Editing a nanobody against a Lacal_2735 family protein

The starting design is a 122-residue nanobody (VHH) set against a helical surface of a Lacal_2735 family protein from Flavobacteriia. All structures and binding effects here come from computation, and none has been measured.

Target sequence, possibly a single domain: MSRINQLQRYREHLEERYRKLVERANDYKYEDECKSDRSAFKAMRILEKLNKVRYLDKDFSNTTM

Starting nanobody: QVQLQESGGGLVQAGGSLRLSCAAAGRGFSINAMGWFRQAPGKEREFVGTMTWGRGSTYYADSVKGRFIISRDNAKNTVYLQMNSLKPEDTAVYYCAAIYFDTSTGEIDYYWGQGTQVTVSS

In silico complex, binder last:
């Protein structure tokens, strides 16, 4: 289904953003702890969005039955 | 490989308190943050709060601010969630999540715990 492909592309985008944020958190860990912590927090919020994509996919599949 | 073990869930009366814990087990990893999410039946998993591993900054969802407190034990890679003034609306499966960076390979990942049930009765 094309909607499943759209969700997979969005998930991949979120995963790439997640990796970038974690990388930044580690880059600043000893140089700017505030930036490091903020980046780690943002990465944690990406996990919420990743889980939301999975939840919406399940809900959509159930309603199309 | 990181494994997360939650504990401390259970049944409690409204207005009561519970303390959850989540320990990260394994080796070859560096934790950047650990946090808590919750999922009520038929709802999407929602953010509750997190503690960063740098200077220990905490961030909370608006729905739990002032009632929930996150703390950590650095030596054990463990985060705690102290839940006070509990309401029936707090009933959910609570999941721990960890943000992880492998210092030797540069691999970046995240892990979810298995979840622990919290039930708040009126």
């Amino acid at each position: 289904m094309s909607r499943i492909n759209q969700l997979q592309r969005y998930r991949e985008h979120l995963e790439e953003r997640y990796r970038k944020l974690v990388e930044r958190a580690n880059d600043y860990k000893y140089e700017d702890e505030c930036k490091s912590d903020r980046s780690a927090f943002k990465a944690m919020r990406i996990l919420e969005k990743l889980n939301k994509v999975r939840y919406l996919d399940k809900d959509f599949s159930n309603t199309t039955m | 490989q990181v494994q997360l073990q939650e504990s401390g869930g259970g049944l409690v009366q409204a207005g009561g308190s519970l303390r959850l814990s989540c320990a990260a087990a394994g080796r070859g990893f560096s934790i950047n943050a650990m946090g808590w999410f919750r999922q009520a039946p038929g709802k999407e998993r929602e953010f509750v709060g997190t503690m960063t591993w740098g200077r220990g900054s905490t961030y909370y969802a608006d729905s739990v601010k002032g009632r929930f407190i996150i703390s950590r034990d650095n030596a054990k890679n463990t985060v705690y969630l102290q839940m006070n003034s509990l309401k029936p609306e707090d009933t959910a499966v609570y999941y721990c999540a960890a943000i992880y960076f492998d210092t030797s390979t540069g691999e970046i990942d995240y892990y979810w715990g298995q979840g622990t049930q919290v039930t708040v009765s009126s």

Numbering runs sequentially along each chain, without an antibody scheme. The binder's CDR1 hydrogen-bonds to target N26 and K29, while CDR2 gathers around target D37 and F41. CDR3 covers a largely hydrophobic patch that includes target Y18, V22 and L47, and the framework lies against target M44, E48 and their neighbours. Each round edits the current lead, the best binder so far.

Q: What is the predicted binding consequence of Y59W?

A: Greatly reduced binding. Y59 in CDR2 rests against target F41. Tryptophan offers a broader aromatic face, yet the variant has no reliable pose, so there are no new contacts to explain the loss. The starting design remains the current lead.

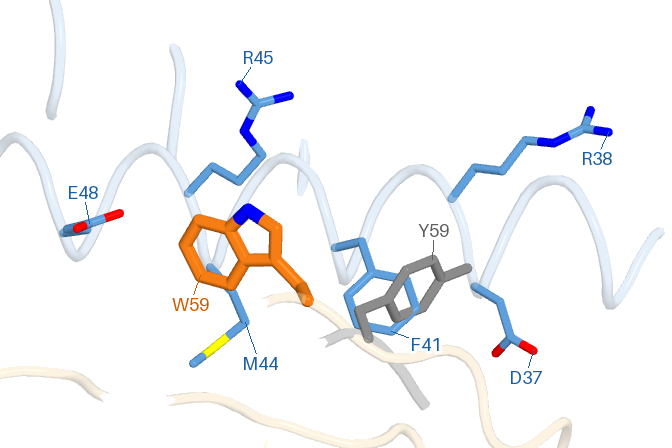
Y59W near target D37, F41 and M44, with the old side chain gray, the new one orange and target residues blue. Only one of the repeated predictions is pictured each time, with dashes for its possible hydrogen bonds; the text goes by what most predictions agree on, which may be fewer bonds.

Q: Would a variant with N32Q, G35V, Y59W and I108W bind more weakly or more strongly than the current lead?

A: Far more weakly, by prediction. In the lead, N32 hydrogen-bonds to target N26, G35 grazes target M44, Y59 meets target F41, and I108 lies across target Y18, R19, V22 and E23. Every edit adds bulk, but with no dependable pose, none can be singled out.

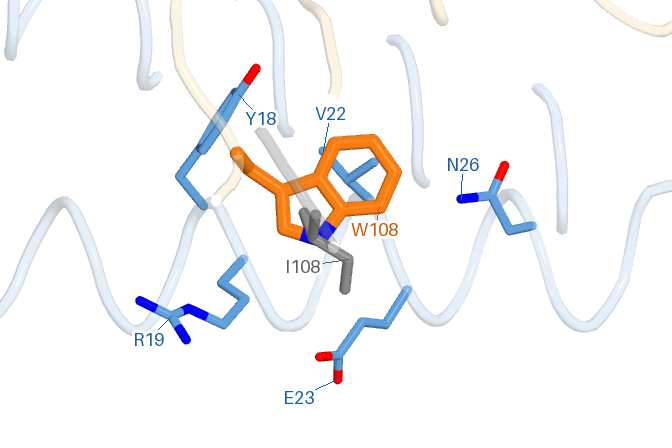
I108W near target Y18, R19, V22 and E23.

Q: Would dropping T50Y from the panel mean missing a better binder?

A: No, predicted binding declines sharply. The small T50 in CDR2 sits against target F41 and M44. The variant finds no convincing placement, perhaps because a tyrosine ring needs more room than this spot offers.

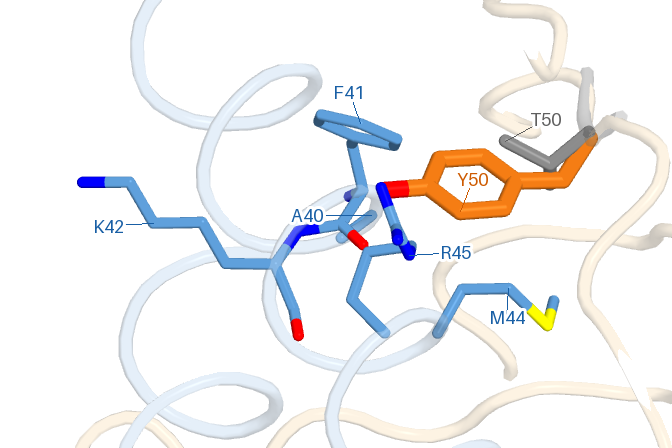
T50Y, overlaid on the earlier pose, near target F41 and M44.

Q: If the binder carried R55L, would its binding get stronger?

A: No, it is predicted to weaken greatly, and the pose becomes uncertain. R55 in CDR2 forms a salt bridge with target D37, which uncharged leucine cannot make. That pairing may matter in this particular design.

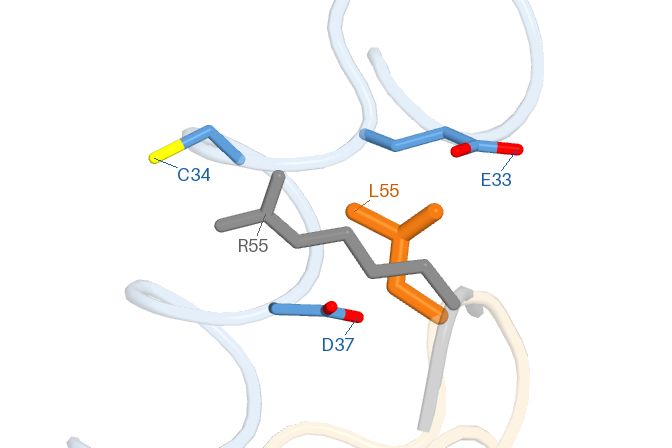
R55L, overlaid on the earlier pose, near target E33, C34 and D37.

Q: If we introduced G35T, I99T, Y100D and I108P, should we expect the binder to improve?

A: No, expect a steep decline. G35 and Y100 only skim the target, but I99 and I108 in CDR3 both cover target Y18 and V22. Polar side chains and a proline could spoil this packing or reshape the loop, although no reliable pose emerges to test that idea.

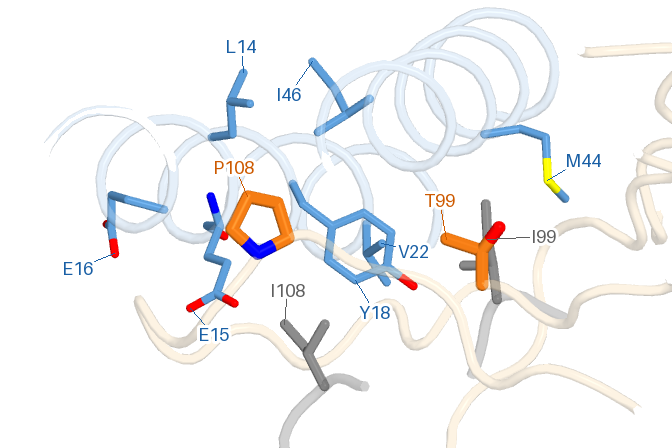
I108P and I99T, overlaid on the earlier pose, near target Y18, V22 and M44.

Q: How would G54A, Y59W, I99V and I108H together change the interaction?

A: They are predicted to strengthen it, and this variant becomes the current lead. A54 keeps the backbone hydrogen bond to target D37 and adds contact with target E33, presumably through its methyl group. W59 stays on target F41. The shorter V99 gives up target L47 but holds Y18, V22, A43 and M44, while H108 narrows its reach to target R19 and V22.

Nearby, binder I31 gains a backbone hydrogen bond to target K29, and binder N32 and T52 reach target A25 and A40, respectively. Some framework packing is lost. No single edit earns the credit, and since Y59W fared badly alone, its effect seems to depend on its surroundings.

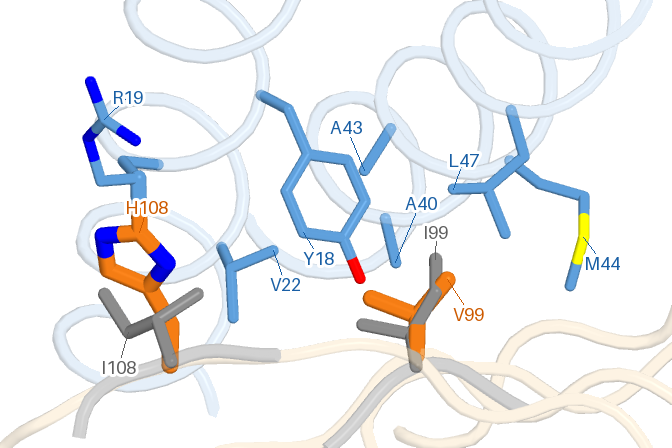
I99V and I108H near target Y18, R19, V22 and M44.

Q: What does F101Y do to predicted binding?

A: It leaves binding about the same. Either ring at this CDR3 position lies against target V22 and N26, and the added hydroxyl finds no hydrogen-bond partner on the target. The lead keeps F101.

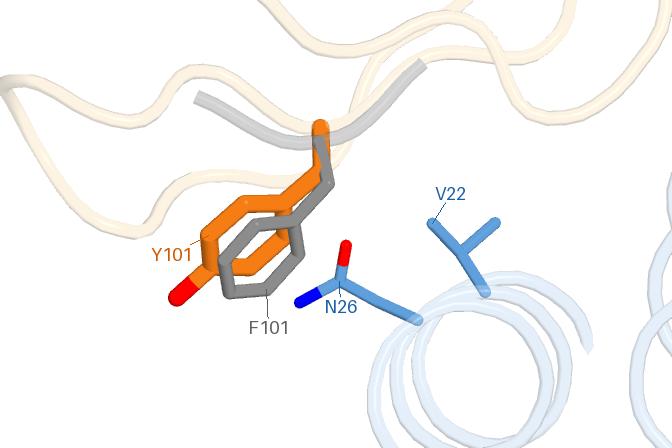
F101Y near target V22 and N26.

Q: Would the S30L variant bind more weakly or more strongly?

A: More strongly, the prediction says, so S30L joins the current lead. Serine's hydrogen bond to target K29 disappears, as does that of binder I31, and leucine merely brushes target N26. Binder F101 also slips off N26. In exchange, binder N32 hydrogen-bonds to N26, W59 reaches target D37, and E44 meets target K52. The gain may come from the binder resettling, since leucine itself contributes little contact.

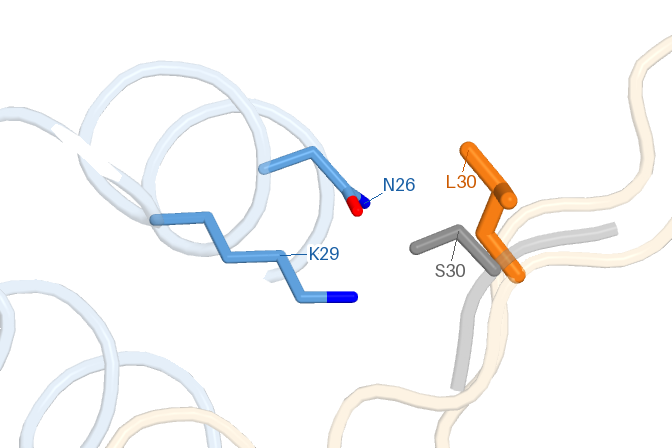
S30L near target N26 and K29.

Q: Would leaving out G35Q mean missing a better binder?

A: No, computed binding drops a long way, with no trustworthy pose. G35 in CDR1 lies just within reach of target M44. Glycine may leave space that a side chain would crowd, which also fits the earlier combinations containing valine or threonine here.

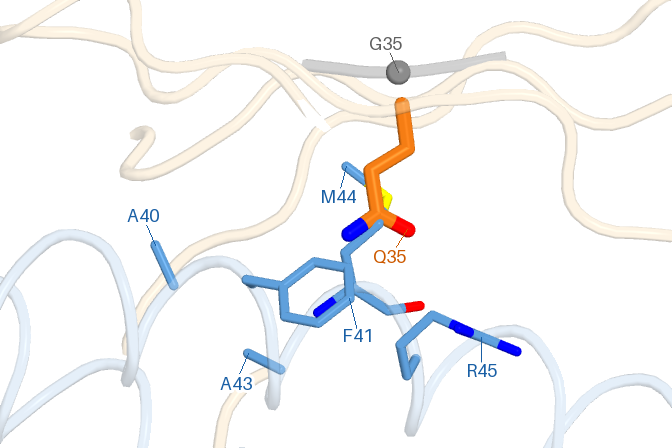
G35Q, overlaid on the earlier pose, near target F41 and M44.

Q: If the binder carried N32L, V99F, H108I and D109S, would it bind more tightly?

A: No, it is expected to bind much more weakly. Leucine cannot make N32's side-chain hydrogen bond to target N26, and phenylalanine may crowd V99's place by target Y18, A43 and M44. H108 touches target Y18 and R19, while D109 has no lasting contact. The variant's placement is too uncertain to separate these effects.

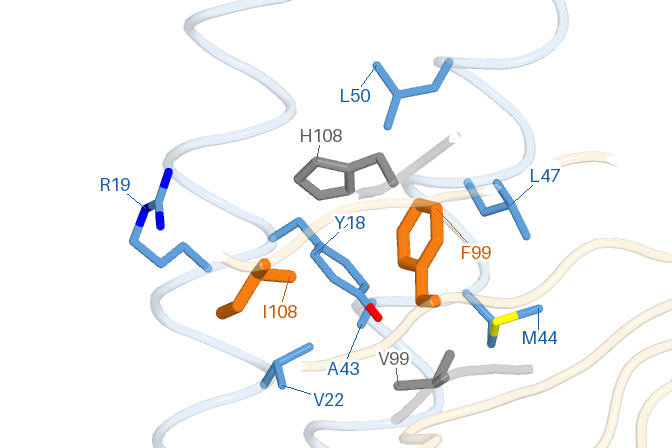
V99F and H108I near target Y18, R19, A43 and M44.

Q: Should we expect T52R to improve the binder?

A: No, expect a large decline. T52 in CDR2 hydrogen-bonds to target D37 and nestles against target A40 and F41. Arginine could in principle pair with the aspartate, but no credible pose results. Its long side chain probably fits poorly where a compact one sat.

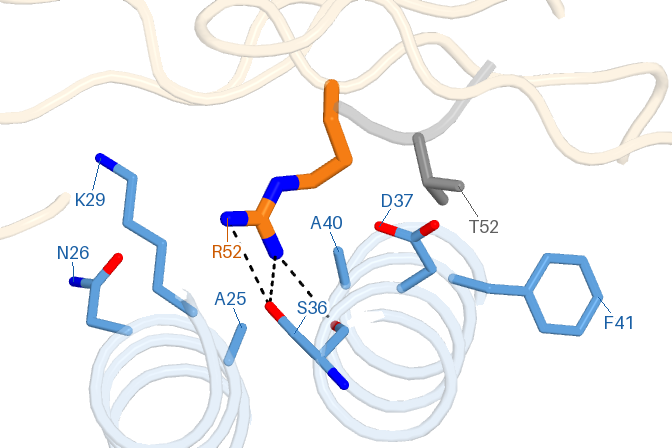
T52R near target D37, A40 and F41.

Q: How would V99P change the interaction?

A: It is predicted to weaken it severely, leaving the pose unresolved. V99 contacts target Y18, A43 and M44. Proline is similar in size, but it restricts the backbone and lacks an amide hydrogen, so it may distort the base of CDR3.

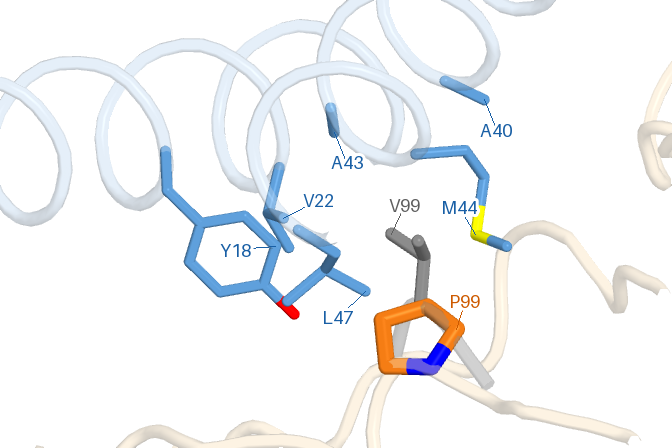
V99P near target Y18, A43 and M44.

Q: What is the predicted consequence of Y111S for binding?

A: Enhanced binding, and the edit is carried into the current lead. Neither tyrosine nor serine at this CDR3 position touches the target consistently, and the only change elsewhere is that binder N32 leaves target A25. The contacts do not explain the gain.

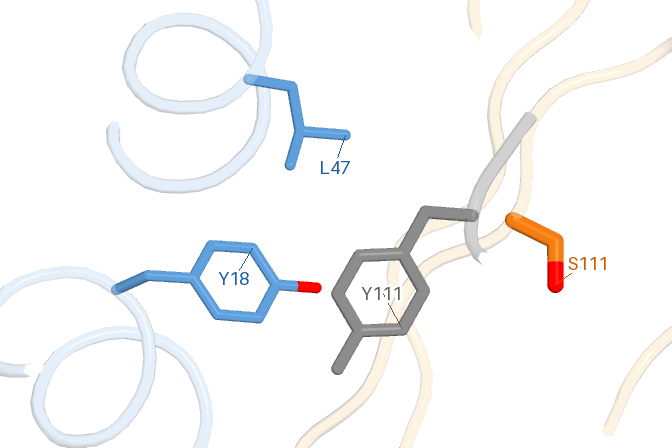
Y111S with target Y18 and L47.

Q: Would A54G, W59Y, T103L and Y110H together give weaker or stronger binding?

A: Weaker, by prediction. G54 loses target E33 and the backbone hydrogen bond to target D37. Y59 keeps target F41 but leaves D37, and the smaller, more polar H110 holds target Y18 and L47 but no longer reaches L50. Position 103 makes no steady contact either way. Binder R55 regains its salt bridge to D37, while T52 pulls away from target A40 and F41. Thinner packing is a plausible cause, though no one edit is isolated.

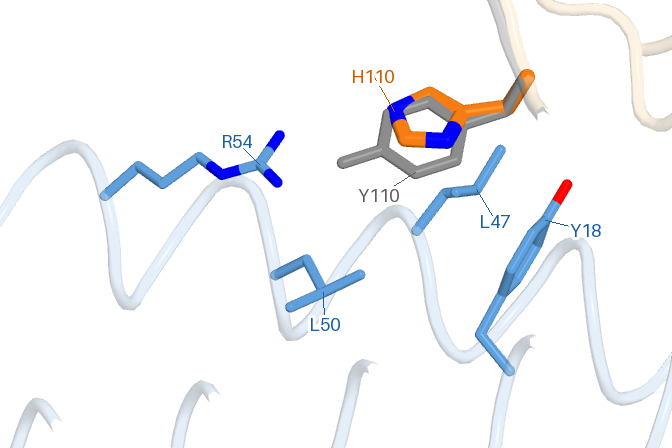
Y110H near target Y18, L47 and L50.

Q: Would dropping F101R mean missing a better binder?

A: No, it is predicted to bind about the same. F101 now only grazes target N26, and arginine leans on that residue more fully without benefit. This position appears tolerant, and the lead is unchanged.

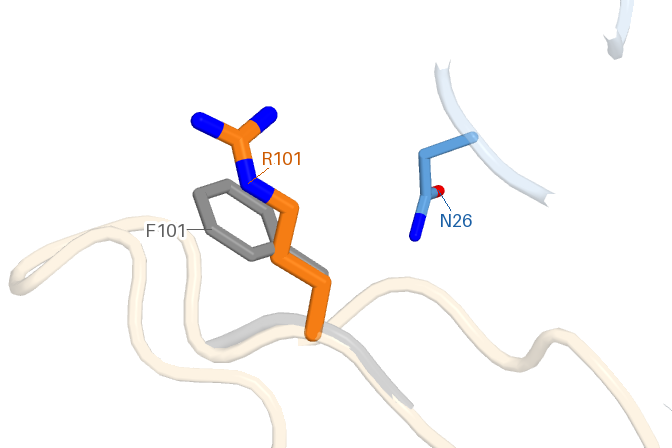
F101R near target N26.

Q: If the binder carried R55I, would its binding get stronger?

A: No, modelled binding stays about level, and R55 is retained. In this lead, arginine lies against target E33 and C34 and bonds to target D37 through its backbone. Isoleucine does all of that too. The contrast with R55L may arise because there is now no salt bridge to lose, although the two replacements also differ in shape.

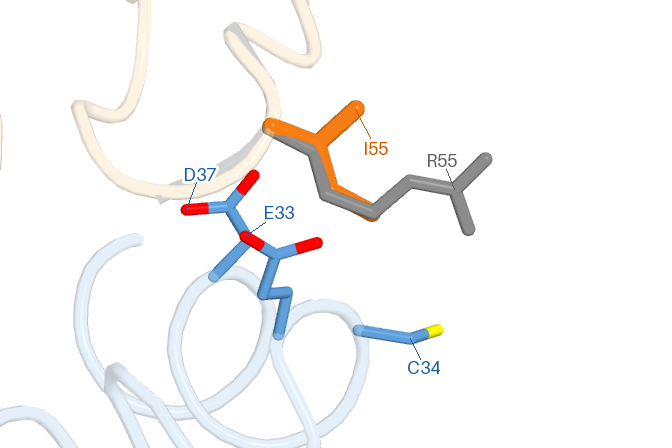
R55I near target E33, C34 and D37.

Q: If we introduced T52N, should we expect an improvement?

A: No, expect a large decline. Asparagine hydrogen-bonds to target S36 as well as D37 and still touches target A40, but it loses threonine's packing on D37 and F41. Binder A54 shifts toward target K29, giving up E33 and its bond to D37, and binder N32 loses its bond to target N26. A new salt bridge from binder R55 to target E33 does not compensate. Threonine's compact, branched shape seems to matter more than extra polar contacts.

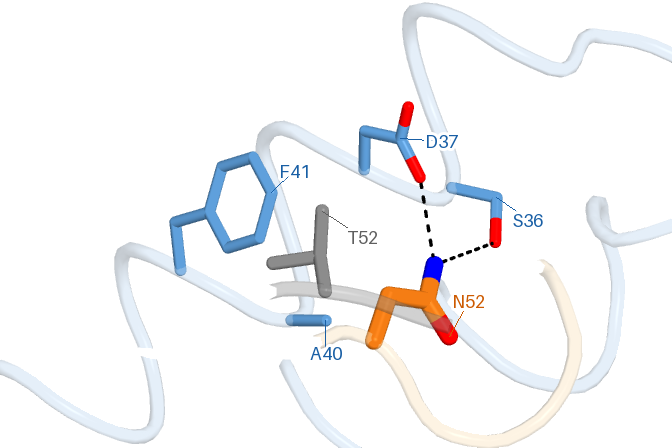
T52N near target S36, D37, A40 and F41.

Q: How would G35F, G56K, H108W and Y110I change the interaction?

A: They are predicted to weaken it greatly. The two glycines sit at the fringes of target M44 and D37, respectively. H108 covers target R19, V22 and E23, and Y110 spans target Y18, L47 and L50. Crowding at position 35 would fit earlier rounds, but without a settled pose the cause stays open.

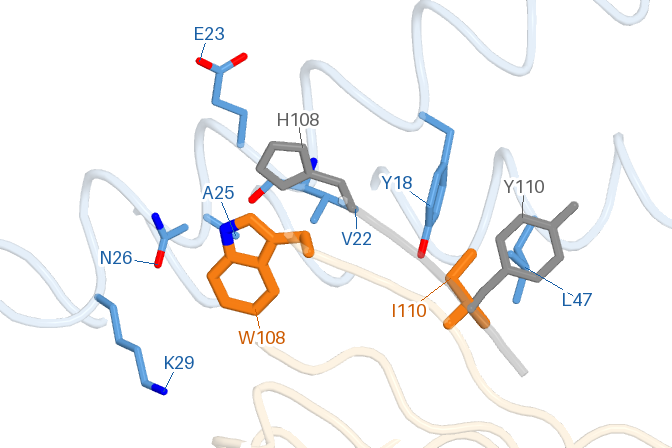
H108W and Y110I near target Y18, V22, E23 and L47.

Q: What does Y100R do to predicted binding?

A: It reduces binding, so the lead keeps Y100. Both side chains only skim target Y18 and V22, and binder A33 gains contact with target A40. These contacts do not account for the decline; tyrosine might help support CDR3 itself.

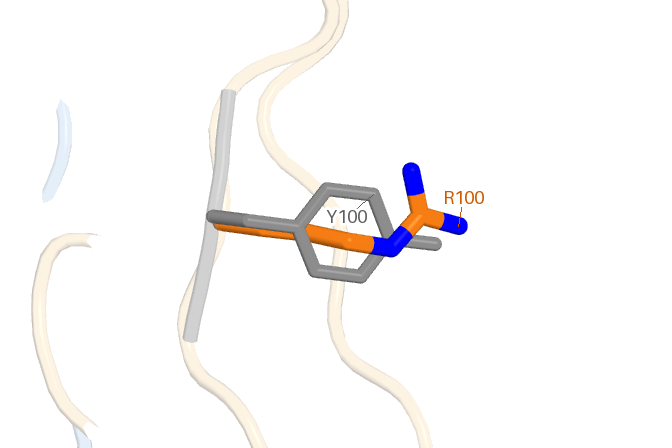
Y100R, with no target residue close enough to draw.

The best design overall carries S30L, G54A, Y59W, I99V, I108H and Y111S. It has a confidently modelled interface and is predicted to bind far better than the starting nanobody.

Final sequence: QVQLQESGGGLVQAGGSLRLSCAAAGRGFLINAMGWFRQAPGKEREFVGTMTWARGSTWYADSVKGRFIISRDNAKNTVYLQMNSLKPEDTAVYYCAAVYFDTSTGEHDYSWGQGTQVTVSS

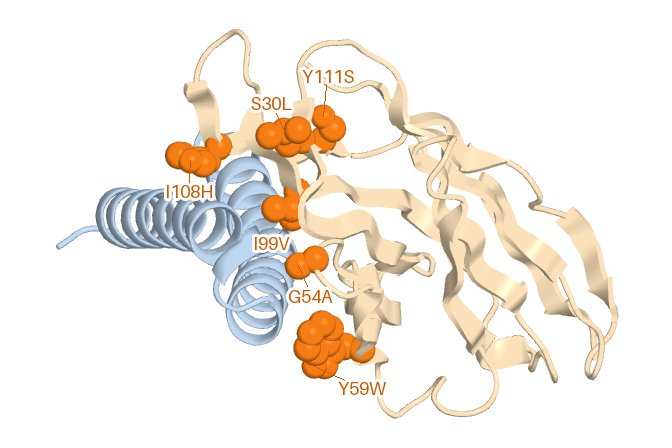
The final complex, with the target pale blue, the binder pale orange and side chains that differ from the start as orange spheres.

Against this target, the predictions favor a close-fitting CDR2 around target D37 and F41. That means threonine at binder positions 50 and 52, hydrogen bonds to D37 from T52, S57 and the backbone at 54 and 55, and an aromatic ring at 59. A54 and W59 are supported only as part of a combination.

The target's Y18, V22, M44 and L47 patch is best served by a modest branched hydrophobe at binder position 99 and tyrosine at 110, with H108 alongside. Binder N32 supplies a hydrogen bond to target N26, while framework F37, E44, R45, F47 and W112 extend the interface. Leucine at 30, tyrosine at 100 and serine at 111 are favored despite little direct contact. Position 101 tolerates change, and 55 accepts isoleucine in the later lead.

The predictions argue against adding a side chain at 35, bulk at 50, arginine or asparagine at 52, and proline at 99. They favor preserving a snug fit over simply adding size or hydrogen bonds.